The binder covered a β-sheet face of the curlin minor subunit CsgB from Alphaproteobacteria, where leucine, valine and phenylalanine side chains form a hydrophobic patch bordered by polar and charged residues. All structures and outcomes here were computed by a predictive model, and none was measured in an experiment.

Target sequence: MTMARHIRIAACAAALGLLTAGAAPATAEDLLVHGFESAASSAGSLMQPIQPAGAGAATGSTSSIIQLGTDNHATAALTGSGHLAVVQQSGTGNRAMQAIEGTGSTALLVQGGSNNTVAQVSRGNDNFQLVGVSGSNNDVGYVQVGDQLAGVLDVRDAENTSVFALQTPQSGRFLMPTGIRGLENKVVVVVPGRMYVLPKR

Starting design, an 82-residue helical minibinder: DHMAIIIKMIGKAILKALRRIINDPEKWKKFNAKEDLKKFFLIALNYMENLIETVKDDPKYEKLAKEAYNKIYELYKKVILN

Backbone model:
Amino acid sequence: MTMARHIRIAACAAALGLLTAGAAPATAEDLLVHGFESAASSAGSLMQPIQPAGAGAATGSTSSIIQLGTDNHATAALTGSGHLAVVQQSGTGNRAMQAIEGTGSTALLVQGGSNNTVAQVSRGNDNFQLVGVSGSNNDVGYVQVGDQLAGVLDVRDAENTSVFALQTPQSGRFLMPTGIRGLENKVVVVVPGRMYVLPKR
Amino acid sequence: DHMAIIIKMIGKAILKALRRIINDPEKWKKFNAKEDLKKFFLIALNYMENLIETVKDDPKYEKLAKEAYNKIYELYKKVILN
Repeated sequence: MTMARHIRIAACAAALGLLTAGAAPATAEDLLVHGFESAASSAGSLMQPIQPAGAGAATGSTSSIIQLGTDNHATAALTGSGHLAVVQQSGTGNRAMQAIEGTGSTALLVQGGSNNTVAQVSRGNDNFQLVGVSGSNNDVGYVQVGDQLAGVLDVRDAENTSVFALQTPQSGRFLMPTGIRGLENKVVVVVPGRMYVLPKR
Repeated sequence: DHMAIIIKMIGKAILKALRRIINDPEKWKKFNAKEDLKKFFLIALNYMENLIETVKDDPKYEKLAKEAYNKIYELYKKVILN
């Protein structure tokens, strides 16, 4: 199943605008993005107490999903041990997926606005990522592959914008792309050493 | 008490990441790290503000979230404002 999932993920990334940069860059094959539509079919909850969610919390990992508003969906898949995965959602129709493998990594997400989709993926040990998204109809993917990587994506006040970031040791241990707040109708691709900003059509 | 543990873990994870960046002089030389670190602090503080607002109806959890916020803010003062 692993190869078929990699092929589907590459096709999804191409559909999100990576086609404008070429077919199948190496970063597309490294992406593990779960199908948001199938994992987020559960109805969101209004004003729920903070609860752990997702699989893989059995070995000292902790997951929490905090939702306000309507039709928000979130899932976390934690494999390995010692992870922290937290989603804060407000507004309407927002979807989140967190997939963490390895040991000791943290994924923090805050979503506001409407119809925003975020995928956070981490492989390796002791990684940290914080994503903030607000506005409408935005897609954000943040993938870390390595150890002791840290990064922040601030995609607030955006409209109809897709942001994809891949962080590896070649990106540096700290990644914080600037100029990605307040974008409209853009596709942003961040790979080691480069950032592309393209029109979204 | 799962909630109290989660709130404390969020604060610790944010502080660990911030301290790792502060103590890595190669990161500071390679990018405009002062402004980037300031932005990270502000985004992290905003994350904690959202958490405080979410748990404000429970004084125990509100207090713990404010304590975590304050620890991050004190580090911000020491590193960015001073």

Each variant was made from the running best, initially the starting design. Substituted residues always belong to the binder, and their contact partners to the target.

## Variant 1

Tyr47 to Leu replaced a helix 3 residue that hydrogen-bonded with target Gln88 and lay against Leu108, Leu109, Val110 and Leu130. The variant came out far behind in the prediction. It could not be placed reliably, perhaps because leucine lacks tyrosine's broad ring and polar tip.

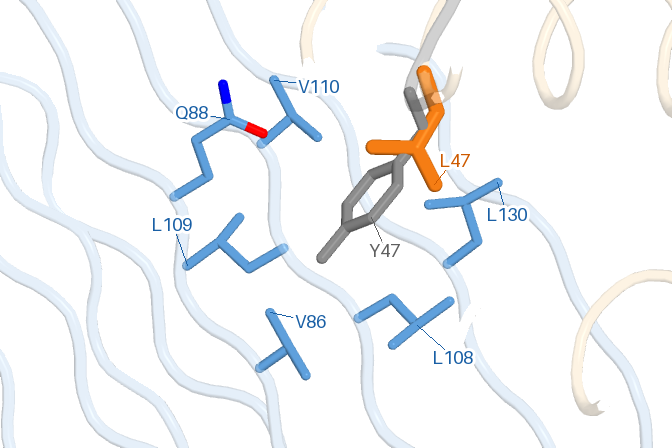
Tyr47 to Leu near target Gln88, Leu108, Val110 and Leu130, with the old side chain gray, the new one orange and target residues blue. Each close-up shows one of several predicted models, with close polar atoms joined by dashes; the discussion ignores those that don't recur across predictions.

## Variant 2

Ile10 to Arg altered a helix 1 contact with target Val86. Predicted affinity was much lower, and the binding arrangement was uncertain. A long, charged side chain probably suits this nonpolar spot poorly.

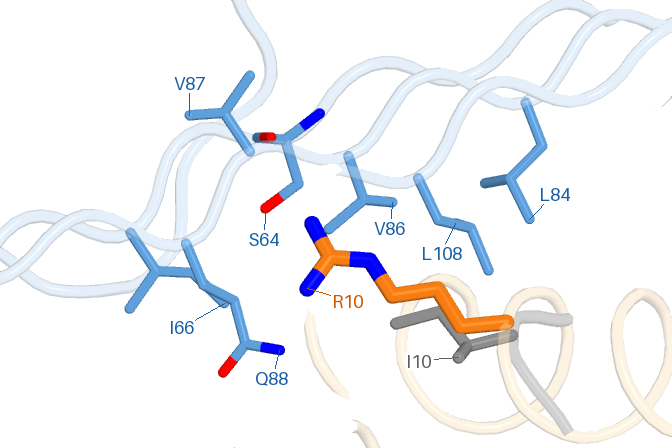
Ile10 to Arg, overlaid on the earlier design's pose, near target Leu84, Val86 and Leu108.

## Variant 3

Ala17 to Lys enlarged a helix 1 residue resting on target Phe128. This was predicted to be very harmful. No dependable complex emerged, suggesting that the helix lies too close to the sheet here to accommodate lysine.

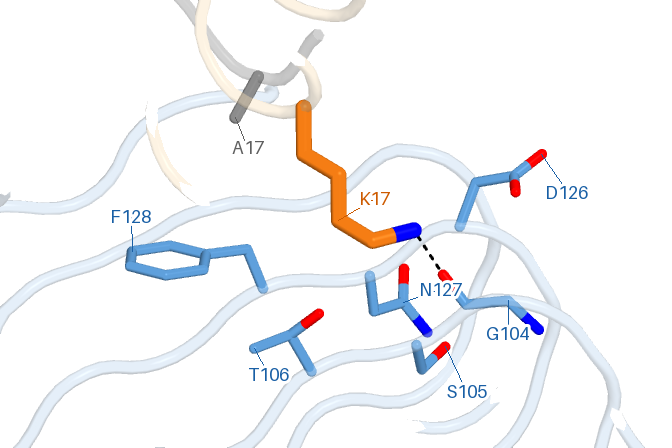
Ala17 to Lys near target Thr106, Asp126 and Phe128.

## Variant 4

Asp24 to Pro, in a loop, accompanied Asn46 to Ile, in helix 3. The old residues grazed target Arg173 and Arg156, respectively. The variant was a poorer predicted binder. Binder Pro24 and Trp28 now met Arg173, Ile46 remained marginal, and binder Asp36 lost target Met176. Neither substitution could be singled out as the cause.

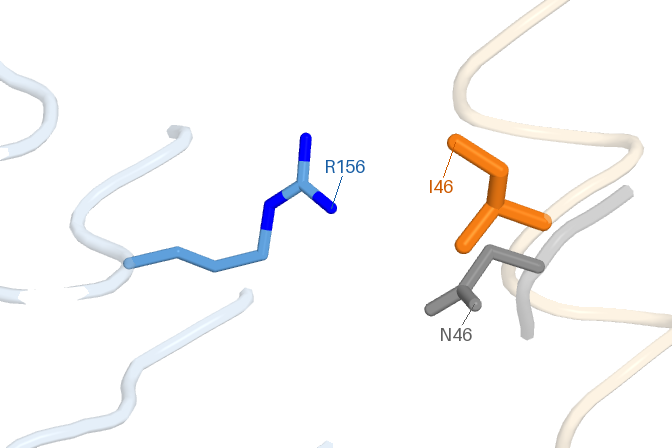
Asn46 to Ile beside target Arg156.

## Variant 5

Ile43 to Trp changed a helix 3 residue touching target Val152 and Asp154. Predicted affinity was lower. Tryptophan kept those partners, hydrogen-bonded to Asp154 and reached Leu130, Arg156 and Met176. Other contacts formed elsewhere, although binder Tyr47 lost target Leu109. The added contacts did not explain the decline; the bulky ring may have strained the fit.

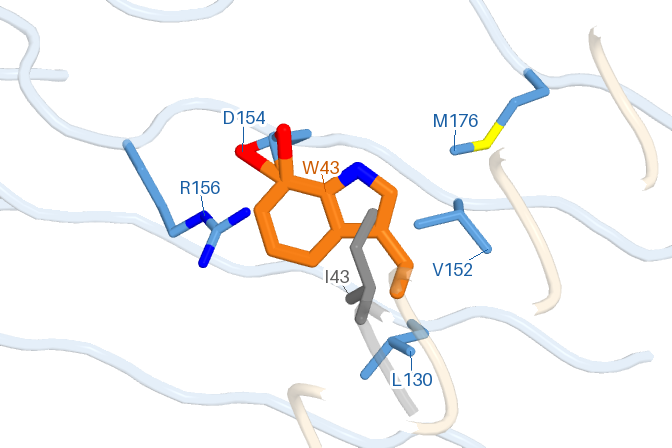
Ile43 to Trp among target Leu130, Val152, Asp154, Arg156 and Met176.

## Variant 6

Phe40 to Ser removed a helix 3 ring nestled against target Phe128, Val152 and Phe174. The substitution was predicted to be harmful. Serine only brushed Phe174 and Met176, probably leaving this hydrophobic cluster underfilled.

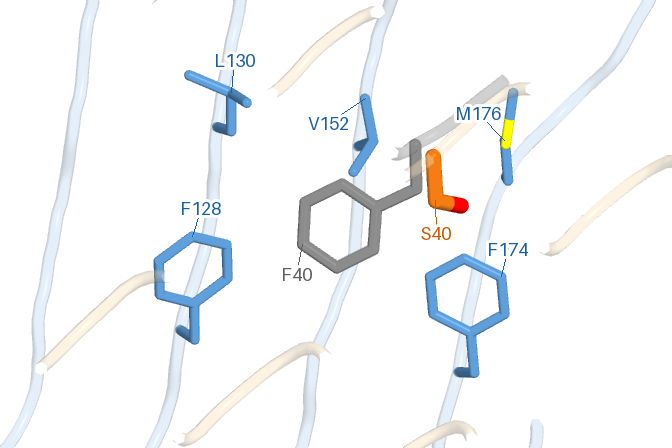
Phe40 to Ser near target Phe128, Val152 and Phe174.

## Variant 7

Ile6 to Val and Asn23 to Lys both lay in helix 1. Ile6 had touched target Thr62 and Ser64, while Asn23 had no lasting partner. The variant came out ahead in the prediction and became the running best. Val6 retained Ser64, and Lys23 stayed free. Binder Met3 gained target Ile66, and binder Asp24 formed a salt bridge with target Arg173. These indirect gains may have helped, but neither substitution was tested alone.

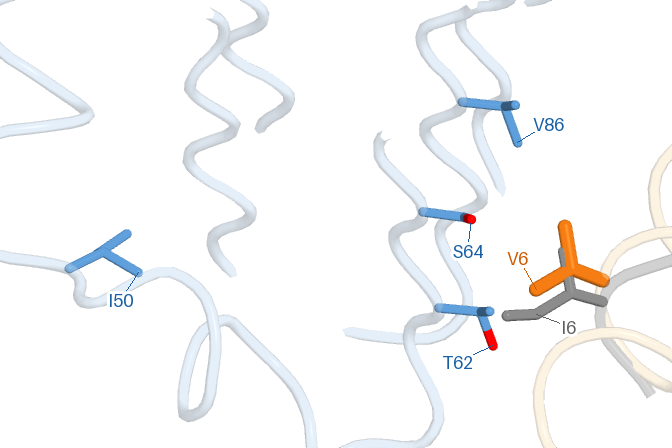
Ile6 to Val near target Thr62 and Ser64.

## Variant 8

Ile14 to Leu changed a contact with target Leu108 and Phe128, and Leu51 to Glu changed one with Gln88. The result was a far poorer predicted binder, with no trustworthy placement. Altered branching over the hydrophobic patch, the added charge, or both could have been responsible.

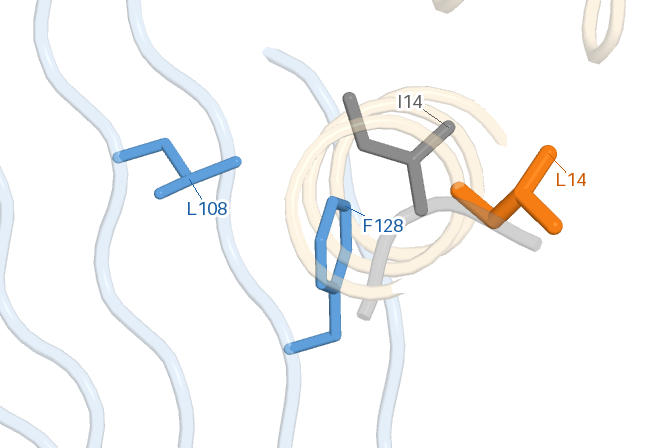
Ile14 to Leu, overlaid on the earlier design's pose, beside target Leu108 and Phe128.

## Variant 9

Lys27 to Tyr replaced a helix 2 residue lying against target Phe174. Predicted affinity was much higher, and the substitution was carried forward. Tyrosine had the same partner, so the gain probably came from the quality of the contact: an aromatic ring offers phenylalanine a broader, more rigid surface than lysine does.

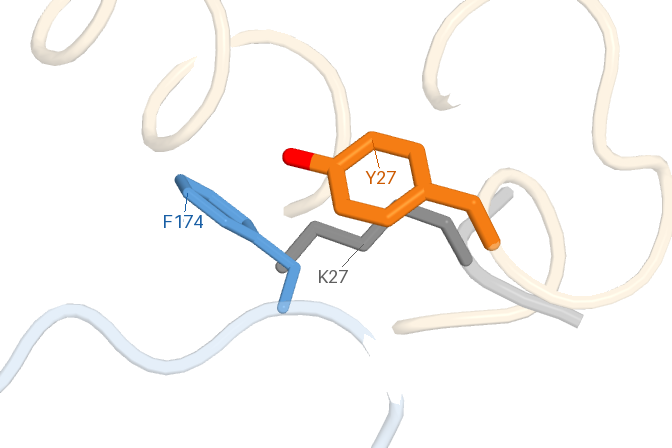
Lys27 to Tyr beside target Phe174.

## Variant 10

Tyr47 to Thr shortened the side chain that hydrogen-bonded to target Gln88 and covered Leu108, Leu109, Val110 and Leu130. It fell behind the running best in the prediction. Threonine reached only Val110 and Leu130, and the lost bond and coverage likely accounted for the cost.

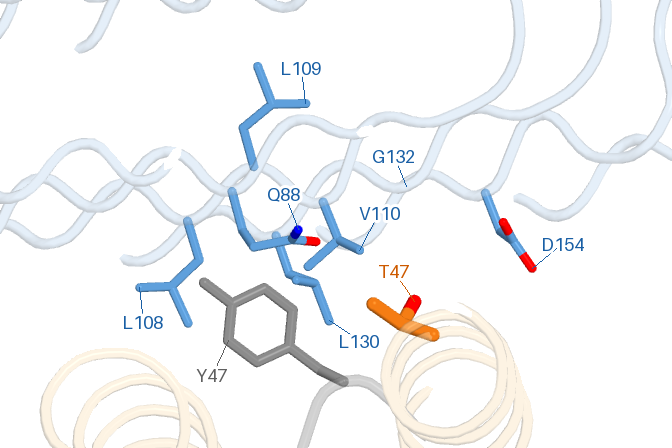
Tyr47 to Thr near target Gln88, Val110 and Leu130.

## Variant 11

Tyr27 to Ile and Tyr47 to Asn removed the rings facing target Phe174 and the patch beside Gln88, respectively. Together they were predicted to be very harmful. The binder shifted, with Ile27 still on Phe174 but Asn47 scarcely reaching Val110 and Leu130. Binder Asp36, Asn46 and Asn50 lost their respective contacts with target Met176, Arg156 and Val110. Losing both rings may have loosened the interface broadly.

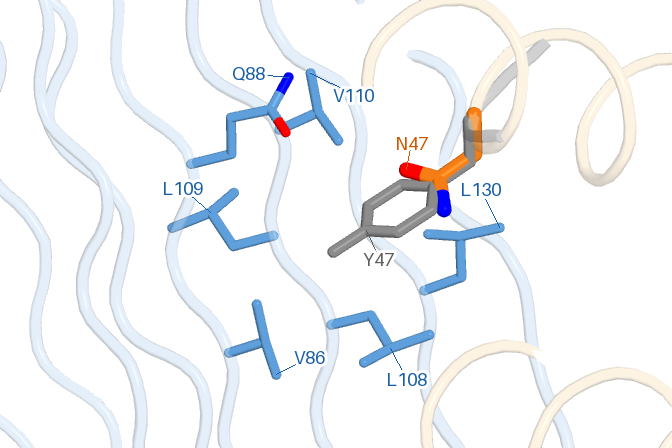
Tyr47 to Asn near target Gln88, Val110 and Leu130.

## Variant 12

Tyr47 to Met put a flexible chain in place of the ring spanning target Gln88 and the adjoining hydrophobic patch. Predicted affinity was far lower. Methionine kept Leu108, Val110 and Leu130 but not the Gln88 hydrogen bond, while binder Asn50 and Leu51 lost target Val110 and Gln88. Nonpolar contact alone appeared insufficient, though the contacts did not clearly explain why threonine had cost less.

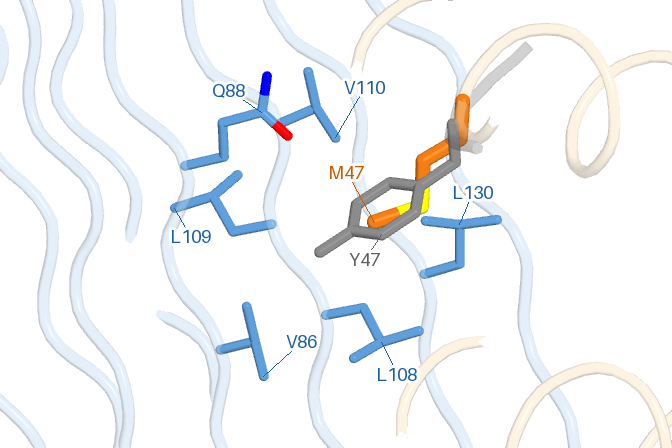
Tyr47 to Met near target Gln88, Leu108, Val110 and Leu130.

## Variant 13

Met9 to Lys and Ala17 to Pro altered helix 1, where Met9 touched target Thr62 and Leu84 and Ala17 met Phe128. The pair came out far behind in the prediction, and its position on the target was unresolved. Proline tends to break helices and was a plausible cause, although this variant did not isolate it.

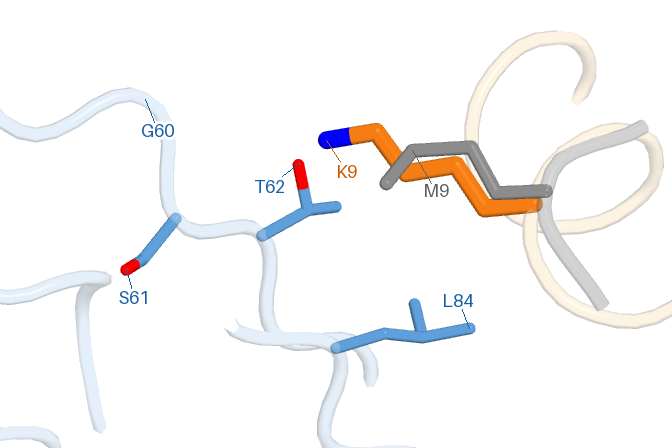
Met9 to Lys, overlaid on the earlier design's pose, near target Thr62 and Leu84.

## Variant 14

Phe40 to Tyr added a hydroxyl to the ring against target Phe128, Val152 and Phe174, while Tyr47 to Phe removed one from the residue bonded to Gln88. This was a much poorer predicted binder. Tyr40 lost Phe128, and Phe47 kept most of its nonpolar contacts without the hydrogen bond. Either change could have mattered; retaining aromatic rings was not enough.

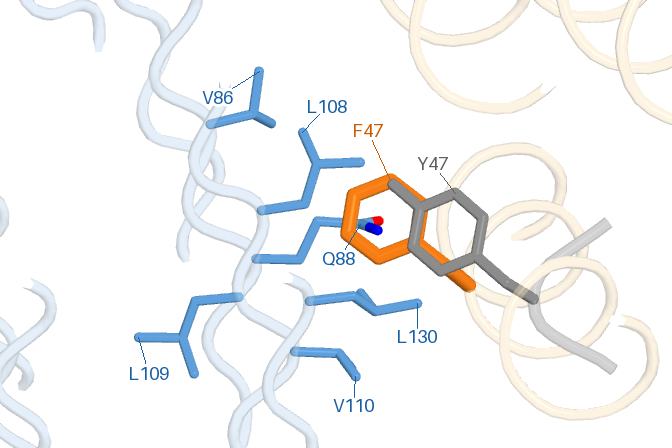
Tyr47 to Phe near target Gln88, Leu108 and Leu130.

## Variant 15

Lys16 to Met replaced the salt-bridge partner of target Asp126, and Lys39 to His changed a contact with Met176. Predicted affinity dropped sharply. His39 still met Met176, whereas Met16 had no persistent partner. The missing charge pair was the likelier cause, though histidine may have contributed.

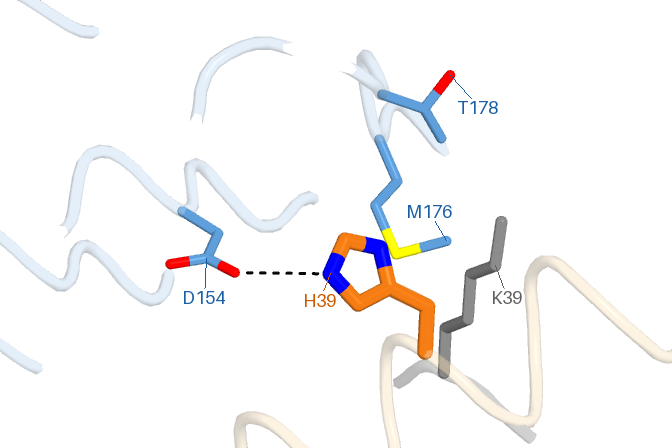
Lys39 to His near target Asp154, Met176 and Thr178.

## Variant 16

Arg20 to His was combined with Tyr47 to Leu. Arg20 had hydrogen-bonded to the backbone of target Asp126 and touched Gln148, close to the like-charged Arg173; Tyr47 had bonded to Gln88. The combination was predicted to be very harmful. His20 only skimmed Arg173, Leu47 kept just Val110 and Leu130, and binder Leu51 lost target Gln88. Both helices had probably given up useful anchors.

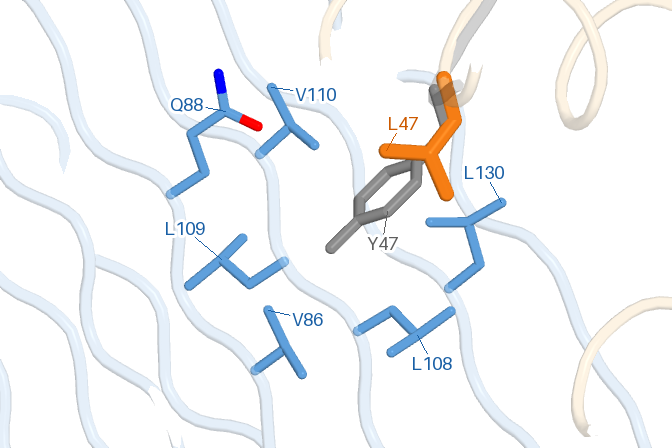
Tyr47 to Leu near target Gln88, Val110 and Leu130.

## Variant 17

Arg20 to Asn with Tyr47 to Leu again replaced the hydrogen-bond partners of target Asp126 and Gln88. The variant trailed far behind in the prediction. Asn20 made no stable contact, and Leu47 held only Val110 and Leu130. Binder Lys16 lost its salt bridge, and binder Asn50 and Leu51 also lost contacts. Asparagine was probably too short, but Leu47 alone had been very costly, leaving the contribution of position 20 uncertain.

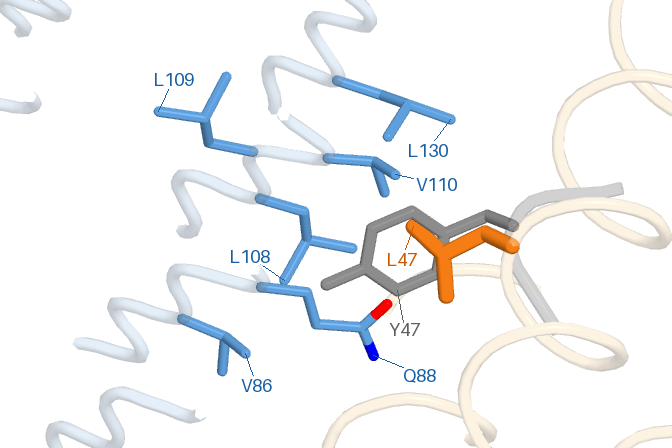
Tyr47 to Leu among target Val86, Gln88, Val110 and Leu130.

## Variant 18

Met9 to Lys, this time alone, changed the residue against target Thr62 and Leu84. It gave a better predicted binder and became the running best. Lysine hydrogen-bonded to Thr62 and kept Leu84, although binder Leu51 lost target Gln88. Its nonpolar stem and charged tip likely suited this border of the patch, which also pointed to proline as the problem in variant 13.

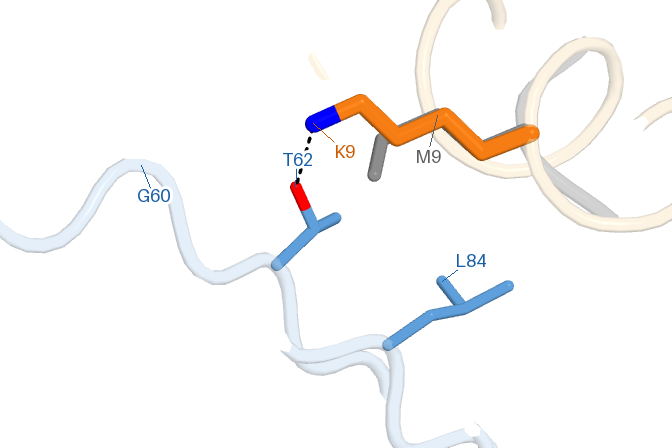
Met9 to Lys near target Gly60, Thr62 and Leu84.

## The final design and the target's preferences

Variant 18 was the best overall, with predicted affinity far higher than the start. It carried Ile6 to Val, Met9 to Lys, Asn23 to Lys and Lys27 to Tyr.

Final sequence: DHMAIVIKKIGKAILKALRRIIKDPEYWKKFNAKEDLKKFFLIALNYMENLIETVKDDPKYEKLAKEAYNKIYELYKKVILN

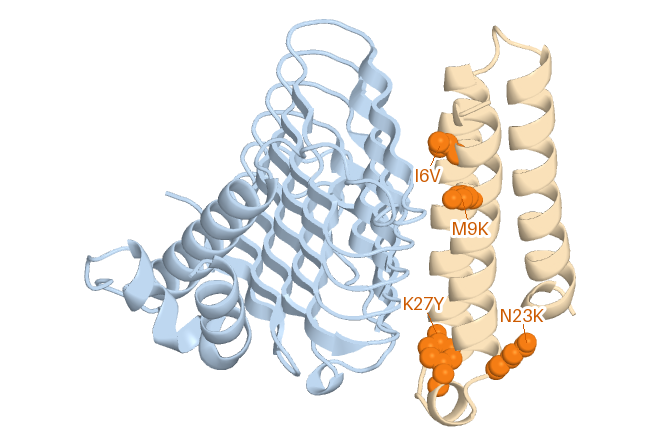
The whole final complex, with the target pale blue, the binder pale orange and side chains that differ from the start as orange spheres.

The predictions favored a closely fitted nonpolar center: binder Ile10 over target Val86 and Leu108, a small Ala17 against Phe128, Phe40 among Phe128, Val152 and Phe174, and a medium-sized Ile43 by Val152. Tyrosine was preferred at binder position 27, against target Phe174, and at 47, where it combined hydrophobic coverage with a hydrogen bond to Gln88 and outperformed every replacement tried.

At the rim, the predictions favored long side chains with polar ends, most clearly binder Lys9 at target Thr62. Binder Lys16 and Arg20 at target Asp126 also appeared worth keeping, as did binder Ile14 in the center, though each was changed only alongside another residue. The changes to avoid, on these predictions, were a long charged residue at binder position 10 or 17, tryptophan at 43, a small polar residue at 40, loss of Tyr47 and, probably, proline within helix 1.